Designing a nanobody against Immunity protein 35

The target is Immunity protein 35 from Pseudonocardiaceae, or possibly one domain of it.

Target sequence: MEVTRADAVERARTALQDHYGKDLHDDELGTVVVQEELVEEYPAAWLVPFASEHFIRTGDLNYALVPSVLLVPKDGSPAHYPPSAIPVVEYLENVASGRTQWLG

Starting nanobody, numbered sequentially along the chain: EVQLQASGGGLVQAGGSLRLSCAASGRTFSRYDMAWFRQAPGKEREFVTAINWSGTPISYTDSVKGRFTISRDNAKNTVYLEMNSLKPEDTAVYYCATAQFLTRGGRPYGIASLYWGQGTQVTVSS

Predicted starting complex, target first:
Amino acid sequence: MEVTRADAVERARTALQDHYGKDLHDDELGTVVVQEELVEEYPAAWLVPFASEHFIRTGDLNYALVPSVLLVPKDGSPAHYPPSAIPVVEYLENVASGRTQWLG
Amino acid sequence: EVQLQASGGGLVQAGGSLRLSCAASGRTFSRYDMAWFRQAPGKEREFVTAINWSGTPISYTDSVKGRFTISRDNAKNTVYLEMNSLKPEDTAVYYCATAQFLTRGGRPYGIASLYWGQGTQVTVSS
Repeated sequence: MEVTRADAVERARTALQDHYGKDLHDDELGTVVVQEELVEEYPAAWLVPFASEHFIRTGDLNYALVPSVLLVPKDGSPAHYPPSAIPVVEYLENVASGRTQWLG
Repeated sequence: EVQLQASGGGLVQAGGSLRLSCAASGRTFSRYDMAWFRQAPGKEREFVTAINWSGTPISYTDSVKGRFTISRDNAKNTVYLEMNSLKPEDTAVYYCATAQFLTRGGRPYGIASLYWGQGTQVTVSS
């Protein structure tokens, strides 16, 4: 069974807890939330954005998290941040075509 | 390692203008969005403006809207910041960065990656 949209959101929250703690808190930027309405589906993975609550309310890029997206593979491989060396869509296309493995 | 160097800074009187440029080496410039950040003495680095890979500006921080213009020349691997009507509050070290912005309907909702290099000093005297 492939990872669904709802599963991807929950896996992303769990992965964020590993980074931000169980409270999903960044000391400088405040509470971190998954932006469920902005989740995107790709052939091999879900792209799951997240942001600080302050950024969501204001749109002020000074409160943007970097990175602010997790990739959640549909095959059940671990959620991970996109590699910085290539554009995210190109990375996802390479995995879907078999040209590369997940790097996370 | 990618190398990003901002240049074109200097001392200018309030109301004056400067044009900053940022040349990239060691990477495929046209695959990335680009951004300008600045850091004033005693303050955190702050976002100024960004432009997508195809040359459309993404955003300007409110304090620079109407005064600053970002542009890029992909053939020269260079991004520019035209700064007009400069104020003492614009005094800072200015940094350029490569970025991957997440956008919907032209609006940024996140940053997938960000990398910046050396900056250039801008000083605006009153």

Every complex here is a computed model, and every outcome is a prediction rather than a measurement.

The first variant makes three swaps in the binder's CDR3: Pro108→Val, Ser113→Ile and Leu114→Glu. Pro108 rests on target Leu61, Ser113 grazes target Val66 and Ser84, and Leu114 lies against Val66. Would predicted binding be better or worse than for the parent sequence, the best design so far?

Result: Far worse, and no reliable complex emerges. A charge beside a hydrophobic valine may be costly, as may losing proline's rigidity, but the swaps cannot be separated. The parent sequence stays.

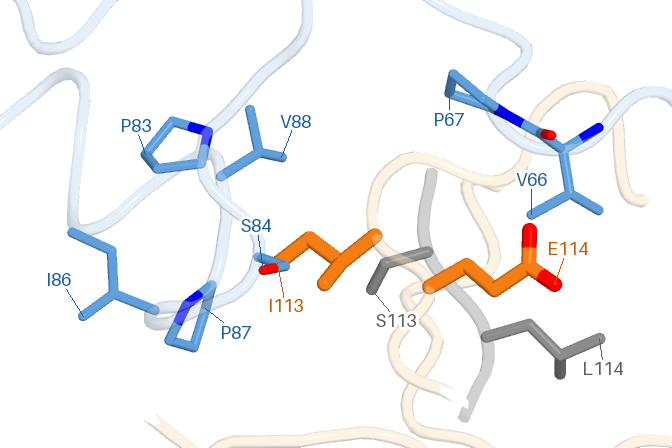
Leu114→Glu and Ser113→Ile near target Val66 and Ser84, with old side chains gray, new ones orange and target residues blue. The close-ups each come from a single predicted structure, whose polar contacts are dashed; some don't hold up in repeat predictions, and the text doesn't count them.

Binder Gly110 only brushes target Phe55 and Ser68. How does Gly110→Leu alter the modelled interaction?

Result: It is greatly diminished, so glycine stays. The leucine reaches target Leu61 and Val66 and hydrogen-bonds to Ser68 through its backbone. However, binder Ile111 loses target Leu61 and Ala64, and binder Tyr109 loses its bond to target Gln35. The added bulk probably displaces well-placed neighbors.

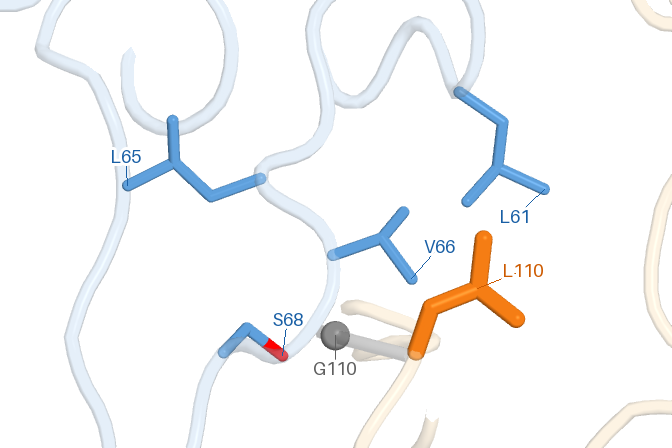
Gly110→Leu with target Leu61, Val66 and Ser68.

Binder Gln100 hydrogen-bonds to the backbone of target Ile86 and Val88 and leans on Pro87. Binder Ile111 sits against target Leu61, Ala64 and Val66, with backbone bonds to Ser68. True or false: Gln100→Met with Ile111→Asp is predicted to favor binding?

Result: False; the pair strongly disfavors it and is dropped. The binder docks differently, with Met100 skimming target His19, Ala64 and Val66 and Asp111 holding no lasting contact. Methionine cannot replace the amide's hydrogen bonds, and aspartate likely suits the hydrophobic patch poorly.

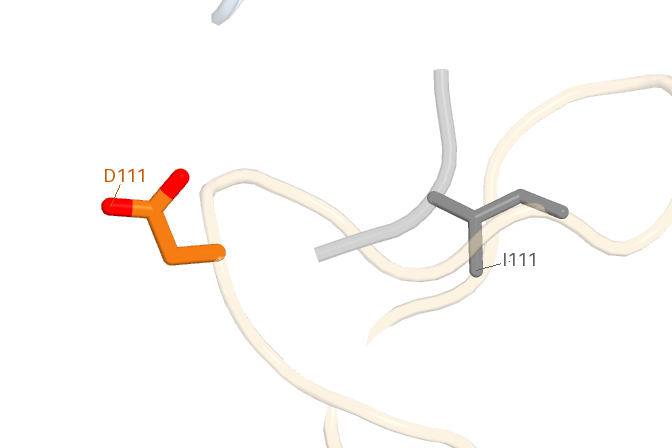
Ile111→Asp, with the old binder laid onto the new pose and no target residue close enough to draw.

In CDR1, binder Tyr32 hydrogen-bonds to the backbone of target Ala85. Would the binder be expected to bind better or worse after Tyr32→Phe?

Result: Better, and this becomes the parent sequence. The hydrogen bond goes, but the ring now settles against target Ile86 and Pro87. Removing the hydroxyl apparently allows a more useful nonpolar fit.

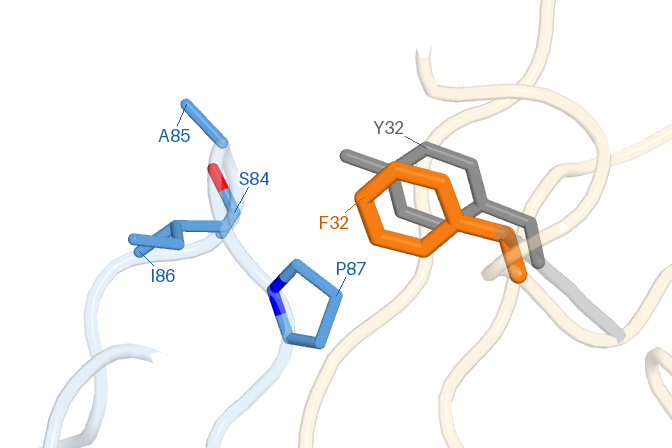
Tyr32→Phe with target Ala85, Ile86 and Pro87.

Binder Gln100 still bonds to the target backbone, while Leu102 contacts target Val69 and Arg104 contacts target Leu38. What do Gln100→Leu, Leu102→Glu and Arg104→Val together do to the predicted interaction?

Result: They weaken it severely, leaving no trustworthy docking, and are discarded. Lost hydrogen bonds, an acid facing valine and a shorter reach at position 104 could each contribute.

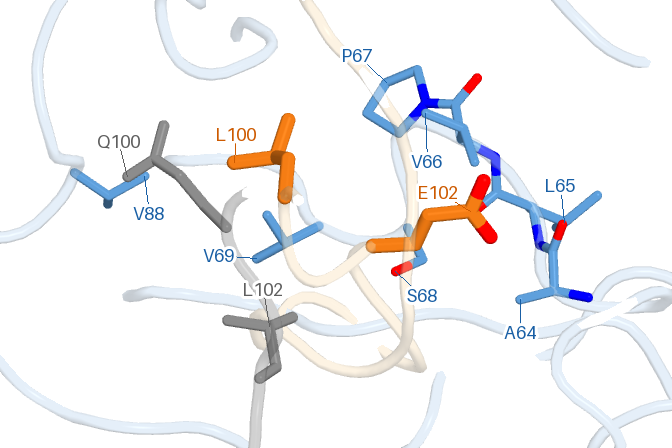
Gln100→Leu and Leu102→Glu, laid onto the earlier design's pose, near target Ser68, Val69 and Val88.

The next variant changes only binder Gln100, the partner of target Ile86, Pro87 and Val88. True or false: Gln100→Glu would favor binding in the model?

Result: False; binding is about the same, and the parent sequence stands. Glutamate loses the Ile86 bond but keeps the one to Val88, and lies against Pro87 and Val88. Its similar shape and ability to accept a hydrogen bond probably explain the tolerance.

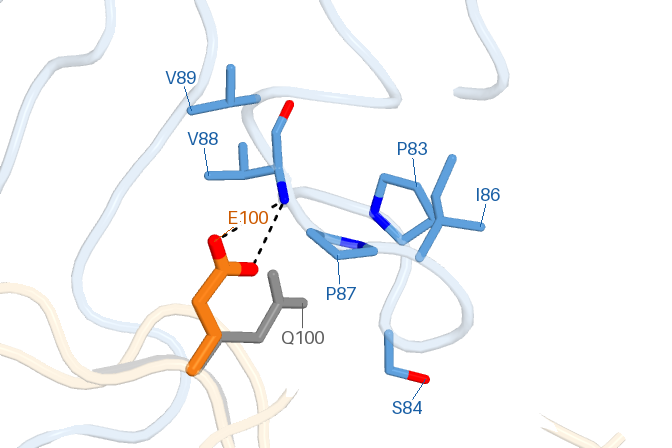
Gln100→Glu with target Ile86, Pro87 and Val88.

Binder Tyr109 covers target Leu38 and Pro49, and its backbone bonds to target Gln35. Is predicted binding better or worse after Tyr109→Asp?

Result: Much worse, with no dependable binding mode, so tyrosine stays. A short, charged side chain presumably cannot replace a broad ring on this nonpolar surface.

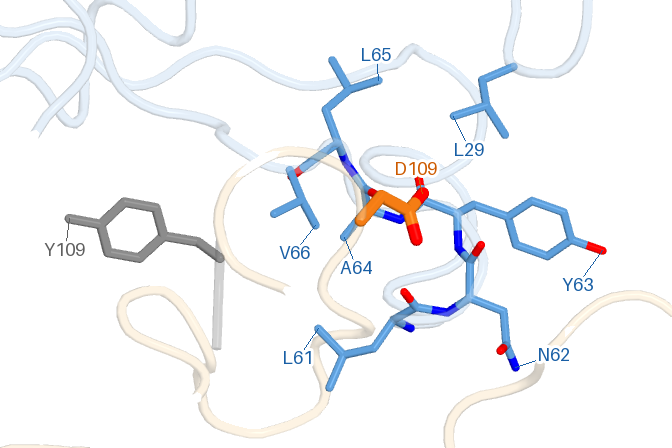
Tyr109→Asp, laid onto the earlier design's pose, near target Leu61, Asn62 and Tyr63.

Binder Phe32 touches target Ile86 and Pro87, Gly110 lightly meets target Phe55 and Ser68, and Ser113 rests on target Ser84. How do Phe32→Leu, Gly110→Ser and Ser113→Thr change the computed interaction?

Result: It is diminished, and the variant is set aside. Ser110 hydrogen-bonds to target Ser68 and Thr113 adds target Pro82, but Leu32 keeps only Pro87. Losing the ring or crowding position 110 may outweigh the gains.

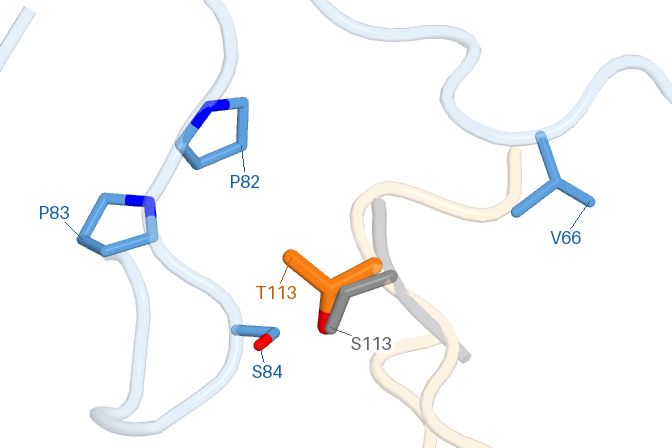
Ser113→Thr with target Pro82 and Ser84.

Binder Arg31 forms a salt bridge with target Glu90, and Ser113 contacts target Ser84. Binder Ala112 sits loosely among target Pro67, Ser68, Val69, Pro82 and Val88. True or false: Arg31→Lys, Ala112→Asp and Ser113→Val should improve predicted binding?

Result: False; it falls sharply, no convincing complex forms, and the parent sequence is kept. Lysine preserves the charge, so aspartate in mostly hydrophobic surroundings is a likelier culprit, though it is not tested alone.

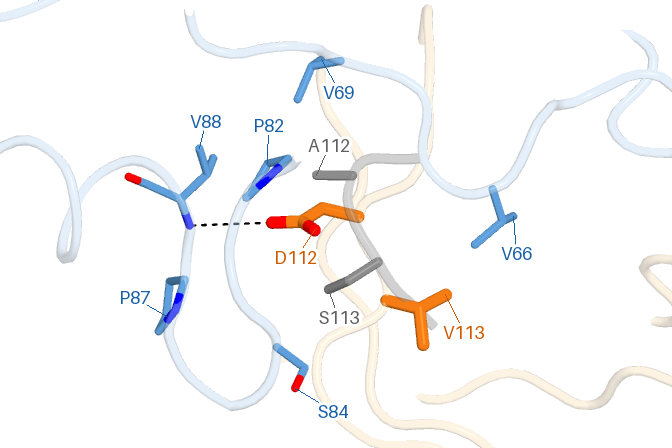
Ala112→Asp and Ser113→Val near target Val69, Pro82, Ser84 and Val88.

Binder Leu102 meets target Val69, and Tyr109 spans target Leu38 and Pro49 while bonding to Gln35. Would Leu102→Thr with Tyr109→Ile make modelled binding better or worse?

Result: Far worse, so neither is kept. Thr102 only grazes target Ser68 and Val69, and Ile109 retains just Leu38. Both smaller, branched side chains seem to cover too little surface.

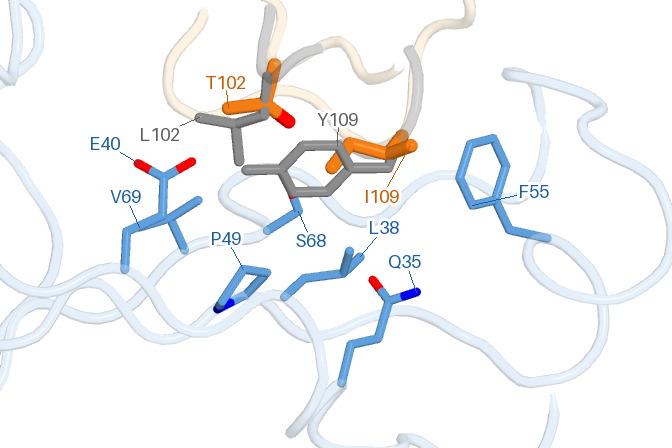
Tyr109→Ile and Leu102→Thr with target Leu38, Pro49 and Val69.

Binder Arg31 pairs with target Glu90, Gln100 bonds to target Ile86 and Val88, and Ser113 touches target Ser84. How is the interaction expected to respond to Arg31→Lys, Gln100→Glu and Ser113→His?

Result: It is enhanced, and all three enter the parent sequence. Lys31 keeps the salt bridge and adds target Pro87, Glu100 behaves as it did alone, and His113 stays on Ser84. Binder Arg27 and Arg104 gain bonds to the backbone of target Ser84 and Leu38, respectively. Since Glu100 alone was neutral, the gain probably involves one or both other swaps.

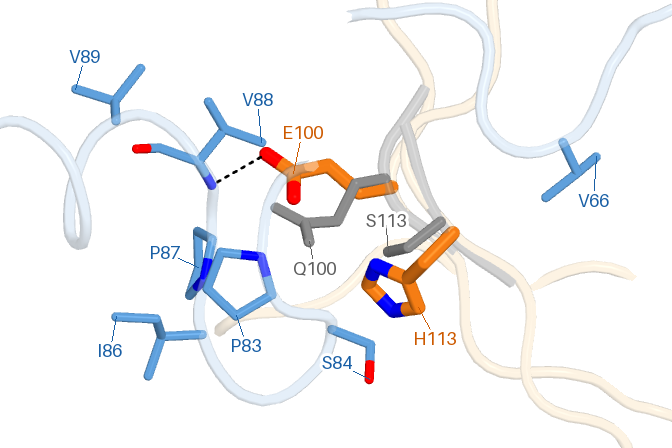
Gln100→Glu and Ser113→His with target Ser84, Pro87 and Val88.

Binder Ser59, in CDR2, just reaches target Leu61, on which binder Pro108 also rests. True or false: Ser59→Tyr with Pro108→Trp favors predicted binding?

Result: False; it disfavors binding and is not adopted. Both rings contact target Leu61, Tyr59 bonds to target Asp60, and Trp108 adds target Phe55 and Gly59, while binder Arg27 loses its Ser84 bond. The contacts hardly explain the decline, though proline may help shape the loop.

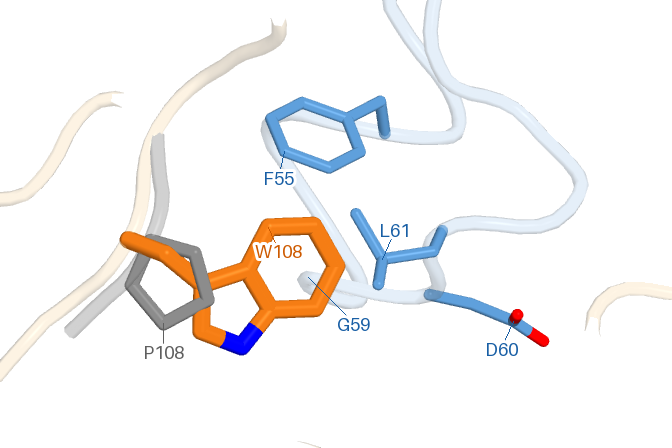
Pro108→Trp with target Phe55, Gly59 and Leu61.

Binder Leu114 lies against target Val66. Would the model have it bind better or worse after Leu114→Pro?

Result: Far worse, with no credible docking, so leucine remains. Proline shortens the hydrophobic reach and restricts the backbone, which may distort CDR3.

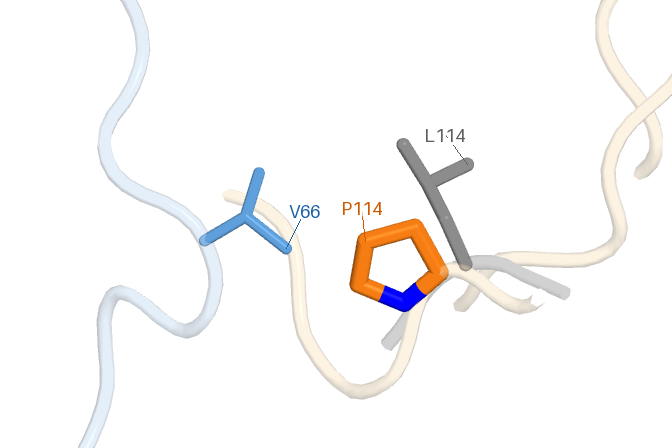
Leu114→Pro beside target Val66.

Binder Trp53, in CDR2, has no persistent target contact, and Leu102 touches target Val69. How do Trp53→Arg and Leu102→Met alter the predicted interaction?

Result: It is enhanced, and both join the parent sequence. Arg53 brushes target Pro87, and Met102 lightly meets target Leu47 and Val69. Such faint contacts do not explain the gain, although a positive charge may suit this acidic target.

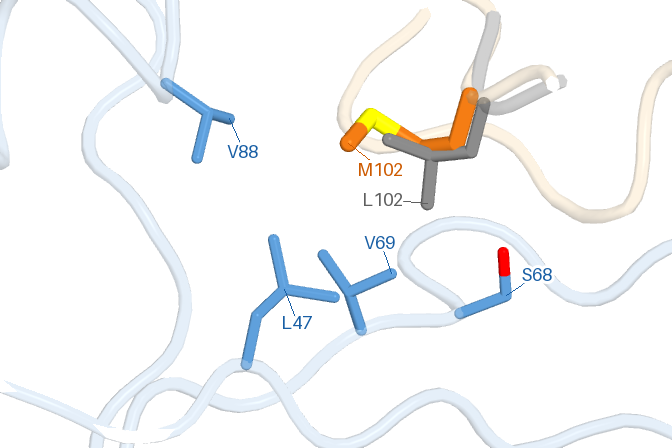
Leu102→Met with target Leu47 and Val69.

Binder Arg53 now skims target Pro87, and His113 rests on target Ser84. True or false: restoring the starting residues, Arg53→Trp and His113→Ser, would favor computed binding?

Result: False; binding worsens, and the parent sequence holds. Trp53 again lacks a steady partner, while Ser113 still touches Ser84. At least one of Arg53 and His113 appears useful, but the contacts do not show which.

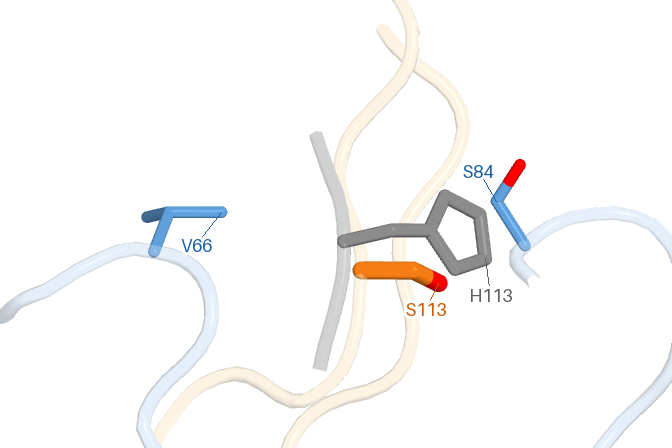
His113→Ser with target Val66 and Ser84.

Binder Arg104 now forms a salt bridge with target Glu40, and Ala112 lightly touches target Pro67, Val69, Pro82 and Val88. Is predicted binding better or worse after Arg104→Gly and Ala112→Gly?

Result: Much worse, and both are rejected. Gly104 loses hold of the target and Gly112 loses Val88, although binder Tyr109 gains a bond to Glu40. The missing salt bridge and a floppier loop are plausible causes.

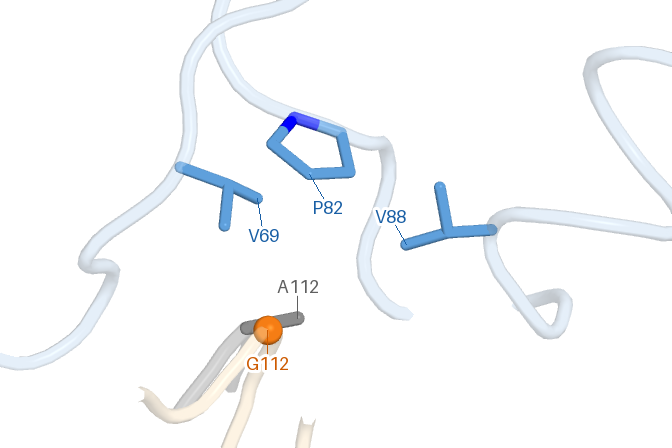
Ala112→Gly with target Val69, Pro82 and Val88.

The best design carries Arg31→Lys, Tyr32→Phe, Trp53→Arg, Gln100→Glu, Leu102→Met and Ser113→His. It is predicted to bind far better than the start, with a confidently modelled interface.

Final sequence: EVQLQASGGGLVQAGGSLRLSCAASGRTFSKFDMAWFRQAPGKEREFVTAINRSGTPISYTDSVKGRFTISRDNAKNTVYLEMNSLKPEDTAVYYCATAEFMTRGGRPYGIAHLYWGQGTQVTVSS

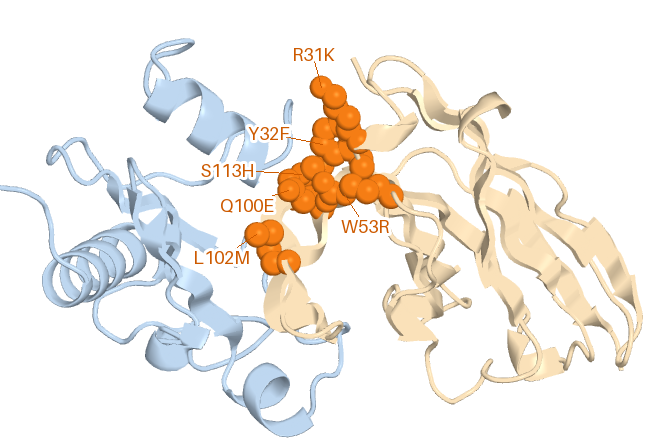
The final complex, with the target pale blue, the binder pale orange and side chains that differ from the start as orange spheres.

The predictions favor a binder that covers this target's nonpolar patches, mainly with CDR3. Binder Tyr109 supplies a broad ring for target Leu38 and Pro49. Binder Ile111 covers target Ala64 and Val66 and makes backbone bonds to Ser68, while binder Phe47, Phe101 and Pro108 gather around target Leu61. Target Ile86 and Pro87 suit phenylalanine at binder position 32, and target Val69 suits leucine or methionine at 102.

Among polar contacts, the models favor positive residues at binder positions 31 and 104, facing target Glu90 and Glu40, and glutamine or glutamate at 100 for the backbone of target Val88. Binder Arg27, His113 and Tyr115 meet target Ser84, and Arg53 is worth keeping alongside His113.

The predictions argue against bulk at binder position 110, acid at 109 and proline at 114. From combined swaps, they also caution against acids at 102, 111, 112 and 114, and against stripping Arg104 and Ala112 to glycine. Extra contacts alone do not ensure better predicted binding, especially when they disturb those already in place.